# Variants of a nanobody designed against a Runella MmcQ/YjbR family protein

The starting design was a 126-residue nanobody (VHH) that sat against a largely helical face of its target, an MmcQ/YjbR family DNA-binding protein from Runella.

Target sequence: MIDVEQAYTILSGVPTAVEVPHFDKPAYKIRGKIFATFNIENKWVTIKLTPEQQTIWCEDPSFYPVPNKWGQYGWTHVDLNRVKKAAFIGAIETACHNIINKEPNRKRK

Starting design: QVQLVESGGGLVQPGGSLRLSCAASGFSFSDGGSLFMGWFRQAPGQGLEAVAAIFSRLGTIYYADSVKGRFTISRDNSKNTLYLQMNSLRAEDTAVYYCAALLFHDDPSRGVERYWGQGTLVTVSS

Backbone model:
Amino acid sequence: MIDVEQAYTILSGVPTAVEVPHFDKPAYKIRGKIFATFNIENKWVTIKLTPEQQTIWCEDPSFYPVPNKWGQYGWTHVDLNRVKKAAFIGAIETACHNIINKEPNRKRK
Amino acid sequence: QVQLVESGGGLVQPGGSLRLSCAASGFSFSDGGSLFMGWFRQAPGQGLEAVAAIFSRLGTIYYADSVKGRFTISRDNSKNTLYLQMNSLRAEDTAVYYCAALLFHDDPSRGVERYWGQGTLVTVSS
């Protein structure tokens, strides 16, 4: 279980993380890309995983795909009432890793 | 009780090298209770910038674009020390450099804690 204050501290503590508004809830960006959003009322953090990663992480019932087309792209809810600290920090690193290690968009020759 | 102490700053000419150290006490790097350790810097009149970080679970390493290929972050768990090797230094690298860590505790009654060192000044000037 991760409480709201802990989730905020973790998300805002990611190196270079910038909190921005995303509709009616905070989102967190690194290198101009959102890696997570935080739904404080529902106690969810929503992270960007690859669809392949999502399949693996969702073996833990604390993780489940967003129930719309964004879930098909890998966006995954993390239930803060169920998730263990180690799983949460591992998932946050995985989402950040994808952005940090992604090549910049390049023109095709 | 947790302390981060930076050292290794100083004056260096452009193109030179420095190695920063961050000695940690009050926790162990080899515990599973941290998200990251890293280096931040603040130039005069500027905001705080993340320079390099090591994330704890996968070992993901972040570098700011401005330092990629010139700076190398590393750590020595036996010495509980984080390093930043800075090569090919430029005038724009002049800043106070801070070590930082984000720690979690196994005890569910304890929170997530963020720690900063006091900083070490790096000046790159002709």

Residues are numbered sequentially along each chain, without an antibody scheme. In CDR2, the backbone of residues 57 to 60 was hydrogen-bonded to target Glu93. Binder Phe36, Ala50, Ala53 and Phe55 gathered around target Pro15, in a loop, while Phe104 and Val112 of CDR3 covered a helical patch that included target Ile10 and Ile89.

All structures, and all gains and losses in binding, were estimated by computation rather than measured. Each round edited the parent, meaning the best design up to that point.

1. G33N/S34A/R57Y altered CDR1 and CDR2. Gly33 had no lasting contact, Ser34 grazed target Ile89, and Arg57 lay against target Gly90 and hydrogen-bonded to the backbone of target Ala86. The variant was predicted to bind more tightly and became the parent. Tyr57 kept the backbone bond to target Glu93 and packed against target Trp57, Gly90 and Glu93, whereas Asn33 and Ala34 made no steady contact. Aromatic packing was a plausible source of the gain, although no edit was tested alone.

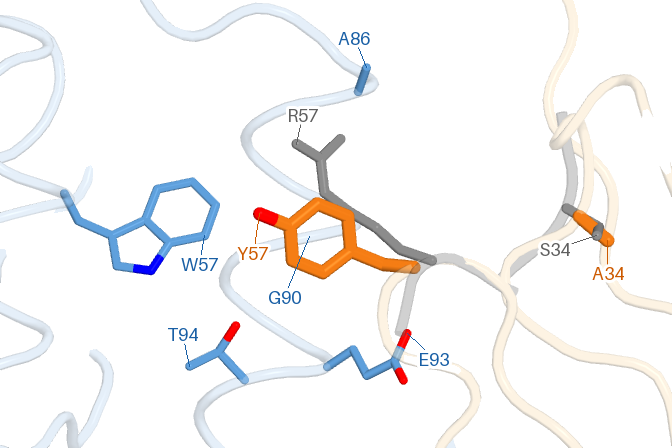
R57Y and S34A near target Trp57, Ala86, Gly90 and Glu93, with old side chains in gray, new ones in orange and target residues in blue. In every panel, a dashed line is a polar contact in that particular model; the text follows the consensus of the predictions, so the two can differ.

2. T60K/G111E introduced two charges. Thr60 had hydrogen-bonded to target Glu93 and His97 and touched target Ile100, while Gly111 only brushed target Gln6 and Lys85. The modelled interaction got much weaker, and no reliable pose emerged. A long lysine probably could not reproduce the close bonds of the threonine hydroxyl, though Glu111 may also have contributed.

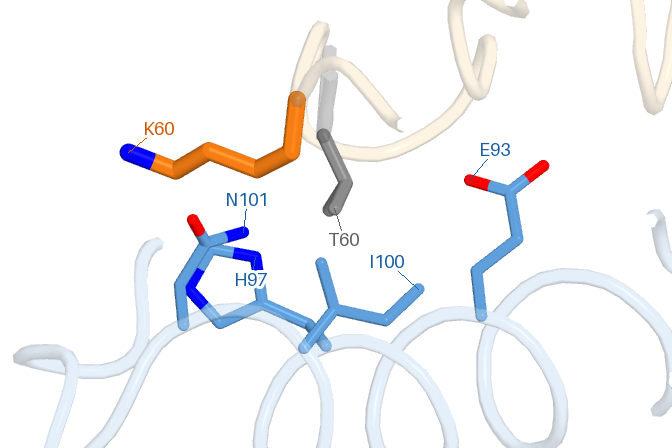
T60K with target Glu93, His97, Ile100 and Asn101.

3. F36E/F104V replaced two aromatic residues: Phe36, which rested on target Pro15, and Phe104, which lay against target Lys85 and Ile89. The variant scored far below the parent and could not be placed with confidence. A charge beside the proline and a smaller side chain in CDR3 could each have undermined nonpolar packing.

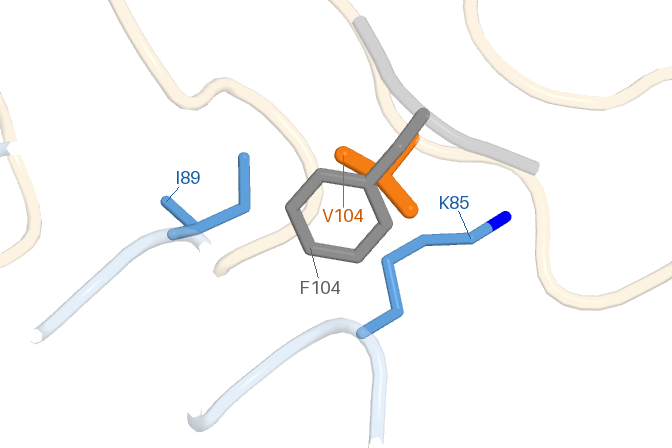
F104V, overlaid on the parent's pose, with target Lys85 and Ile89.

4. F55D changed a CDR2 residue that contacted target Val14, Pro15 and Glu93. The edit was predicted to be strongly deleterious, and the binding geometry became uncertain. The likely reason was that aspartate both removed a ring from the proline and brought a negative charge close to the target's glutamate.

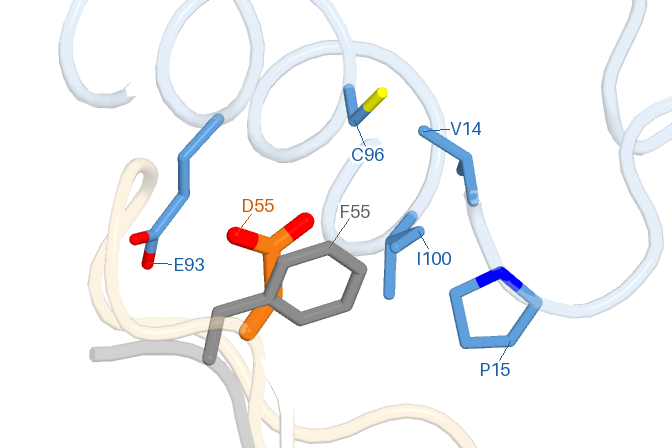
F55D, overlaid on the parent's pose, with target Val14, Pro15 and Glu93.

5. L35F/F36I/F55D combined that aspartate with edits to Leu35, which touched target Ile89, and Phe36, which shared target Pro15 with Phe55. This variant was predicted to bind far more weakly and had no dependable pose. F55D had sufficed for a large loss in round 4, so little could be learned about the CDR1 edits except that they did not rescue it.

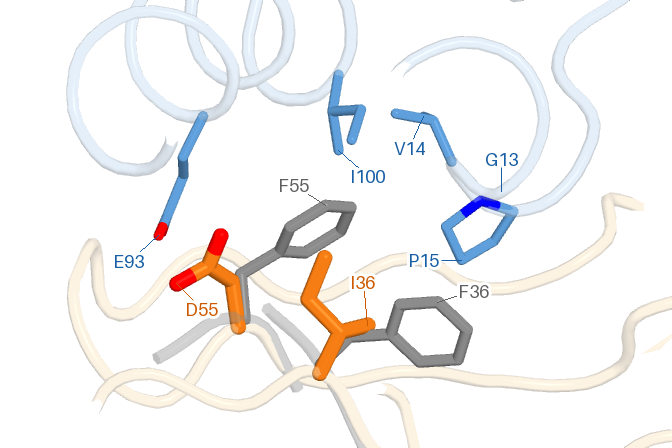
F55D and F36I, overlaid on the parent's pose, with target Gly13, Val14, Pro15 and Glu93.

6. Y62Q/G111S replaced Tyr62, which leaned on target Thr16 and Ile100, and Gly111, at the fringe of the interface. The modelled interaction got much stronger, and both edits were carried forward. Gln62 hydrogen-bonded to target Thr16 and still met target Ile100. Ser111 only skimmed target Gln6, and binder Tyr57 stopped packing against target Glu93. The new hydrogen bond suggested that an amide suited the threonine better than a ring did, although this round did not separate the edits.

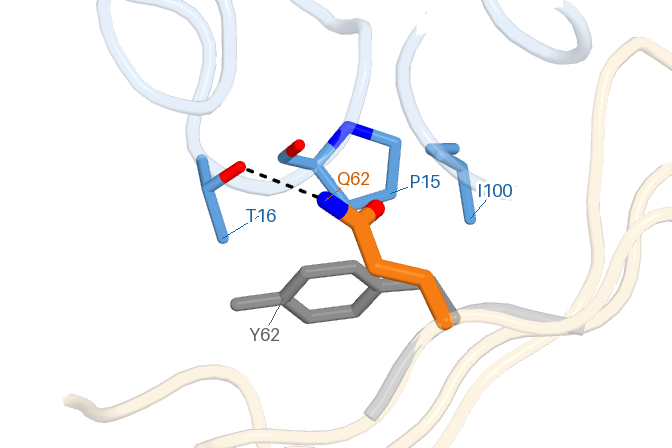
Y62Q with target Pro15, Thr16 and Ile100.

7. F36L/L58I/S111T made three conservative changes. Phe36 had contacted target Pro15, Leu58 had lain along target Glu93, Thr94 and His97, and Ser111 had scarcely reached target Gln6. Together the edits were predicted to impair binding severely, leaving no trustworthy pose. Loss of the ring at 36 was one possible cause; another was strain from a β-branched residue in the turn that held target Glu93.

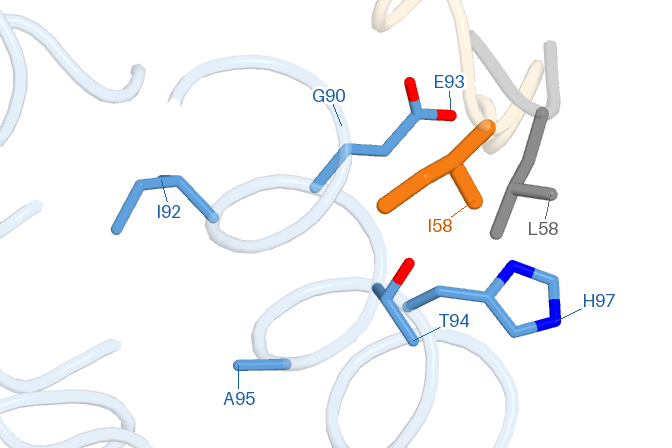
L58I, overlaid on the parent's pose, with target Glu93, Thr94 and His97.

8. L58Y/L102T exchanged Leu58, on the helix bearing target Glu93, and Leu102, which covered target Ile10 and Gly13. The variant scored far below the parent. Tyr58 retained target Glu93 but lost target Thr94 and His97, and Thr102 made no stable contact. Binder Tyr57 also left target Trp57. New contacts from binder Phe36 to target Gly13 and Val14, and from binder Phe55 to target Cys96, apparently did not make up for the lost packing.

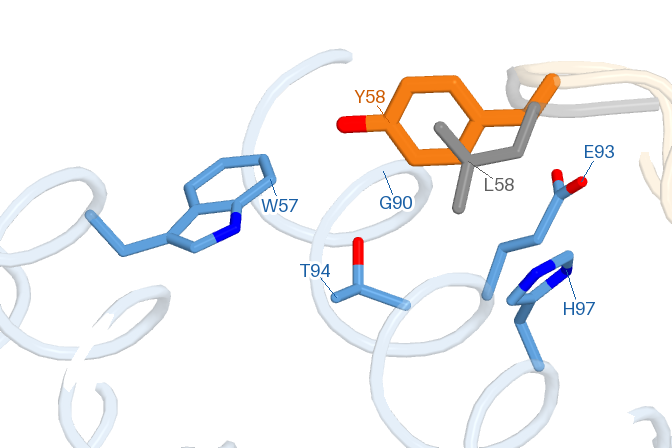
L58Y with target Trp57, Glu93, Thr94 and His97.

9. Q62Y restored tyrosine in place of the glutamine that bonded to target Thr16 and touched target Ile100. The variant was predicted to bind more weakly. Tyr62 packed against target Thr16 and Arg31 without that hydrogen bond, although the backbone of binder Tyr63 gained a bond to target Arg31 and binder Tyr57 again packed against target Glu93. This single reversal showed that glutamine itself was favored, probably for its bond to the threonine.

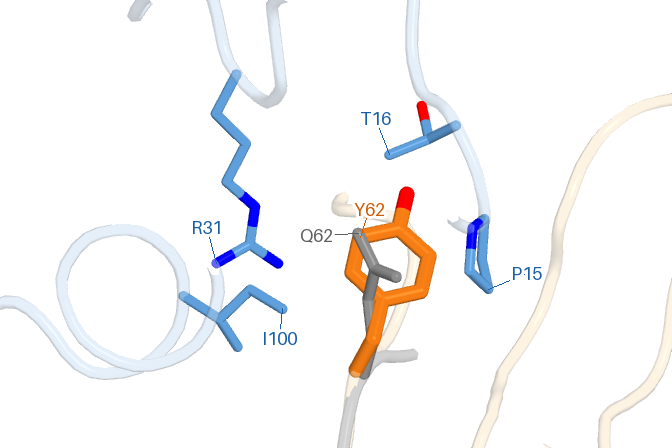
Q62Y with target Thr16, Arg31 and Ile100.

10. V112W enlarged a CDR3 residue that nestled against target Gln6, Thr9 and Ile10. The modelled interaction got much weaker. Trp112 reached target Ile89 but gave up target Thr9, and binder Phe104 lost target Ile2 and Ile10. The indole seemed to crowd the phenylalanine out of their shared patch.

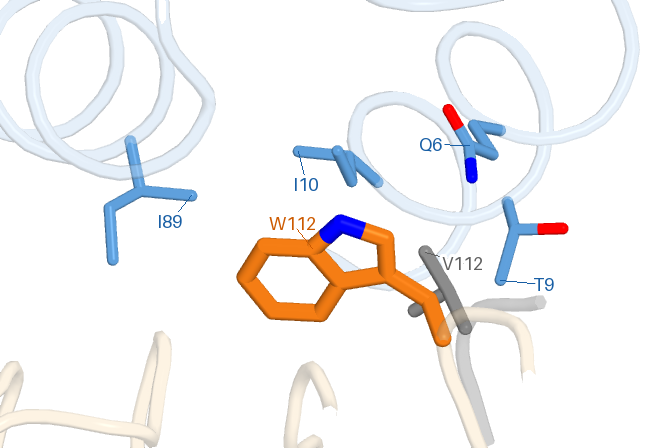
V112W with target Gln6, Thr9, Ile10 and Ile89.

11. F104Y added a hydroxyl to a ring that, in this parent, contacted target Ile2, Gln6, Ile10, Lys85 and Ile89. The edit was predicted to be strongly deleterious. Tyr104 lay against target Lys85, Ala86 and Ile89, away from the target's N-terminal residues. This largely nonpolar site probably could not accommodate the hydroxyl.

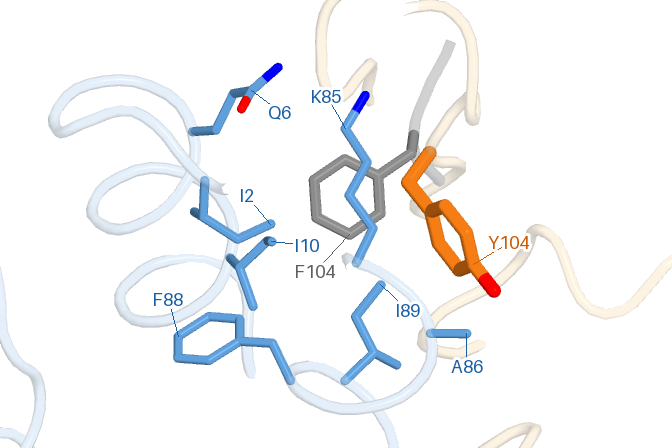
F104Y with target Ile2, Gln6, Ile10, Lys85, Ala86 and Ile89.

12. L35F/F36R/F104W changed Leu35 and Phe104, both of which touched target Ile10 and Ile89, along with Phe36 on target Pro15. The variant scored far below the parent, and its position on the target was unresolved. Extra bulk at the isoleucines or a charge beside the proline could have been responsible.

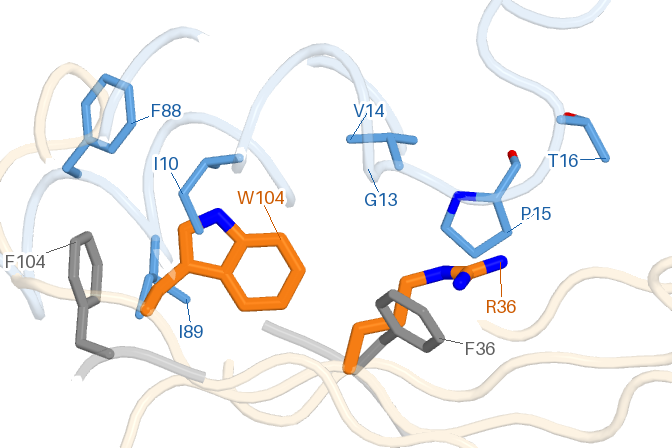
F104W and F36R, overlaid on the parent's pose, with target Ile10, Pro15 and Ile89.

13. N33F replaced a CDR1 asparagine that had only glancing contact with target Ile89. The edit was predicted to impair binding. Phe33 found no steady partner. Elsewhere, binder Phe104 lost target Ile2, while binder Ala50 and Gln62 gained packing against target Thr16. These small shifts did not clearly explain the result.

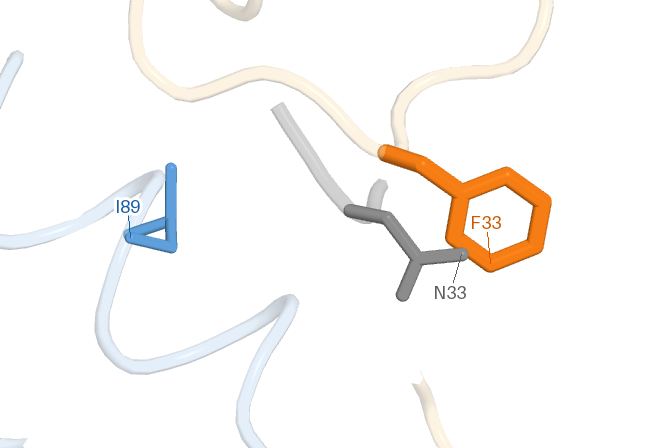
N33F with target Ile89.

14. F36Y added a hydroxyl to the ring that rested on target Pro15. The variant was predicted to bind more tightly and became the parent. Tyr36 kept the proline contact and hydrogen-bonded to the backbone of target Gly13, although binder Phe55 lost target Val14. Backbone carbonyls near the end of a helix are often free to accept a bond, which may explain why a hydroxyl suited this site.

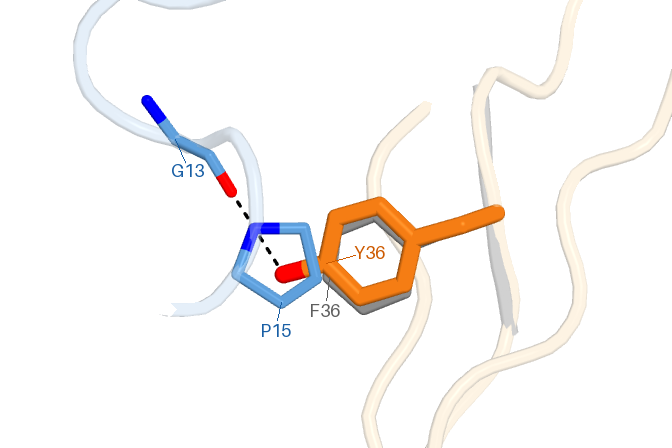
F36Y with target Gly13 and Pro15.

15. F55R/Q62Y replaced Phe55, which lay between target Pro15 and Glu93, and Gln62, the partner of target Thr16. The modelled interaction got much weaker, with no well-defined pose. Q62Y had already been unfavorable alone. The larger loss here suggested that arginine was also a poor substitute for the ring, despite the target glutamate nearby.

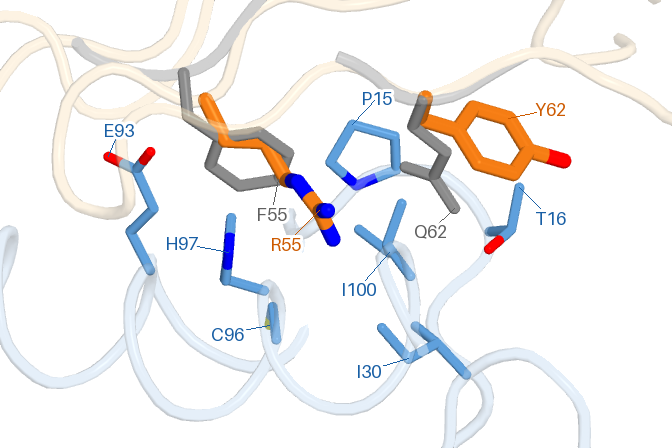
F55R and Q62Y, overlaid on the parent's pose, with target Pro15, Thr16, Glu93 and Ile100.

16. N33T/F55Y changed Asn33, which brushed target Lys85 and Ile89, and Phe55, which contacted target Pro15 and Glu93. The pair was predicted to be strongly deleterious. Tyr55 kept both contacts and added target Ile100, Thr33 had no lasting contact, and binder Ala50 met target Pro15. Across the interface, binder Phe104 lost target Ile2, Gln6 and Ile10. Either edit may have shifted the nanobody enough to loosen CDR3.

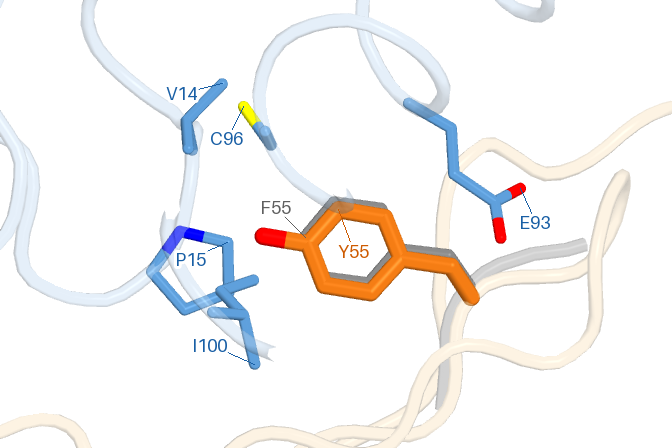
F55Y with target Pro15, Glu93, Cys96 and Ile100.

17. F104Q/V112I/R114G altered CDR3, where Phe104 and Val112 both contacted target Gln6 and Ile10, and Arg114 grazed target Ser12 and Gly13. The variant was predicted to bind far more weakly and could not be positioned reliably. Placing a polar glutamine on the nonpolar patch was a likely cause, though the other edits could not be excluded.

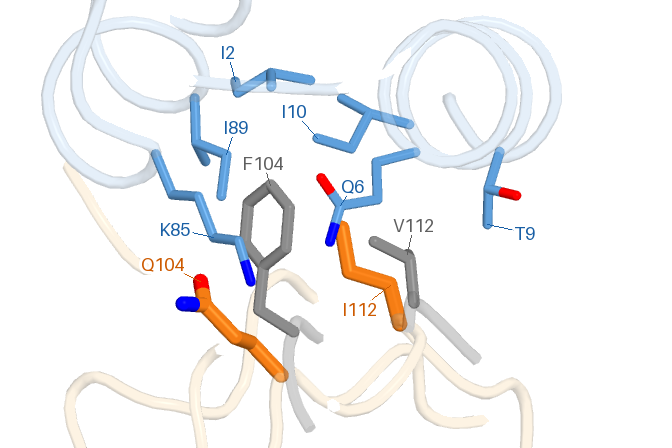
F104Q and V112I with target Ile2, Gln6, Thr9, Ile10 and Ile89.

18. G59N/I61N replaced Gly59, whose backbone bonded to target Glu93, and Ile61, which only just reached target Ile100. The variant scored far below the parent and yielded no credible pose. The CDR2 turn may have needed the conformational freedom of glycine, or Ile61 may have supported the nanobody's own structure.

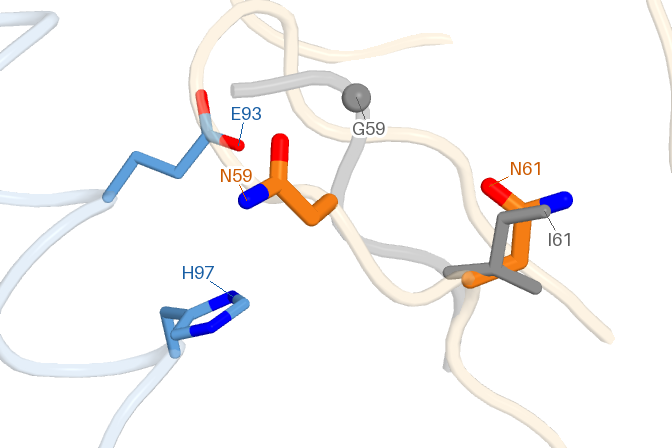
G59N and I61N, overlaid on the parent's pose, with target Glu93 and His97.

The best design overall was the variant from round 14, which carried G33N/S34A/F36Y/R57Y/Y62Q/G111S. It was predicted to bind far more tightly than the starting design, and its interface was modelled with confidence.

Final design: QVQLVESGGGLVQPGGSLRLSCAASGFSFSDGNALYMGWFRQAPGQGLEAVAAIFSYLGTIQYADSVKGRFTISRDNSKNTLYLQMNSLRAEDTAVYYCAALLFHDDPSRSVERYWGQGTLVTVSS

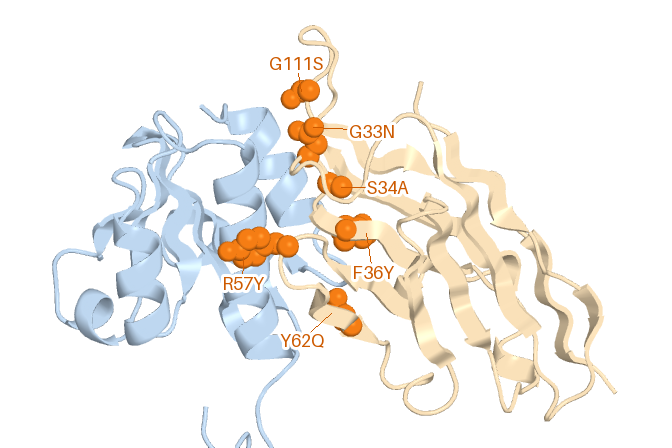
The whole final complex, with the target in pale blue, the binder in pale orange and the side chains that differ from the start as orange spheres.

Overall, the predictions favored a binder that engaged three parts of this target. On the helix bearing target Glu93 and His97, they favored a CDR2 turn that offered its backbone to the glutamate, with Tyr57 reaching target Trp57, Leu58 lying along the helix, glycine at 59 and a hydrogen-bonding threonine at 60. Support for these individual side chains came only from contacts and combined edits.

Around target Pro15, they favored aromatic rings at binder positions 36 and 55, together with neutral polar groups that had a partner within reach: Tyr36 for the backbone of target Gly13, and Gln62 for target Thr16. Phenylalanine was preferred at 55. On the patch around target Ile10 and Ile89, they favored closely fitting nonpolar side chains, chiefly binder Phe104 and Val112, flanked by Leu35 and Leu102.

The predictions argued against aspartate at binder position 55, a hydroxyl on the ring at 104, tryptophan at 112 and phenylalanine at the peripheral position 33. Every variant with a charge at 36, 55 or 60 also fared poorly, though most carried other edits. Added bulk or polarity was disfavored wherever it drew Phe104 away from the target's N-terminal residues.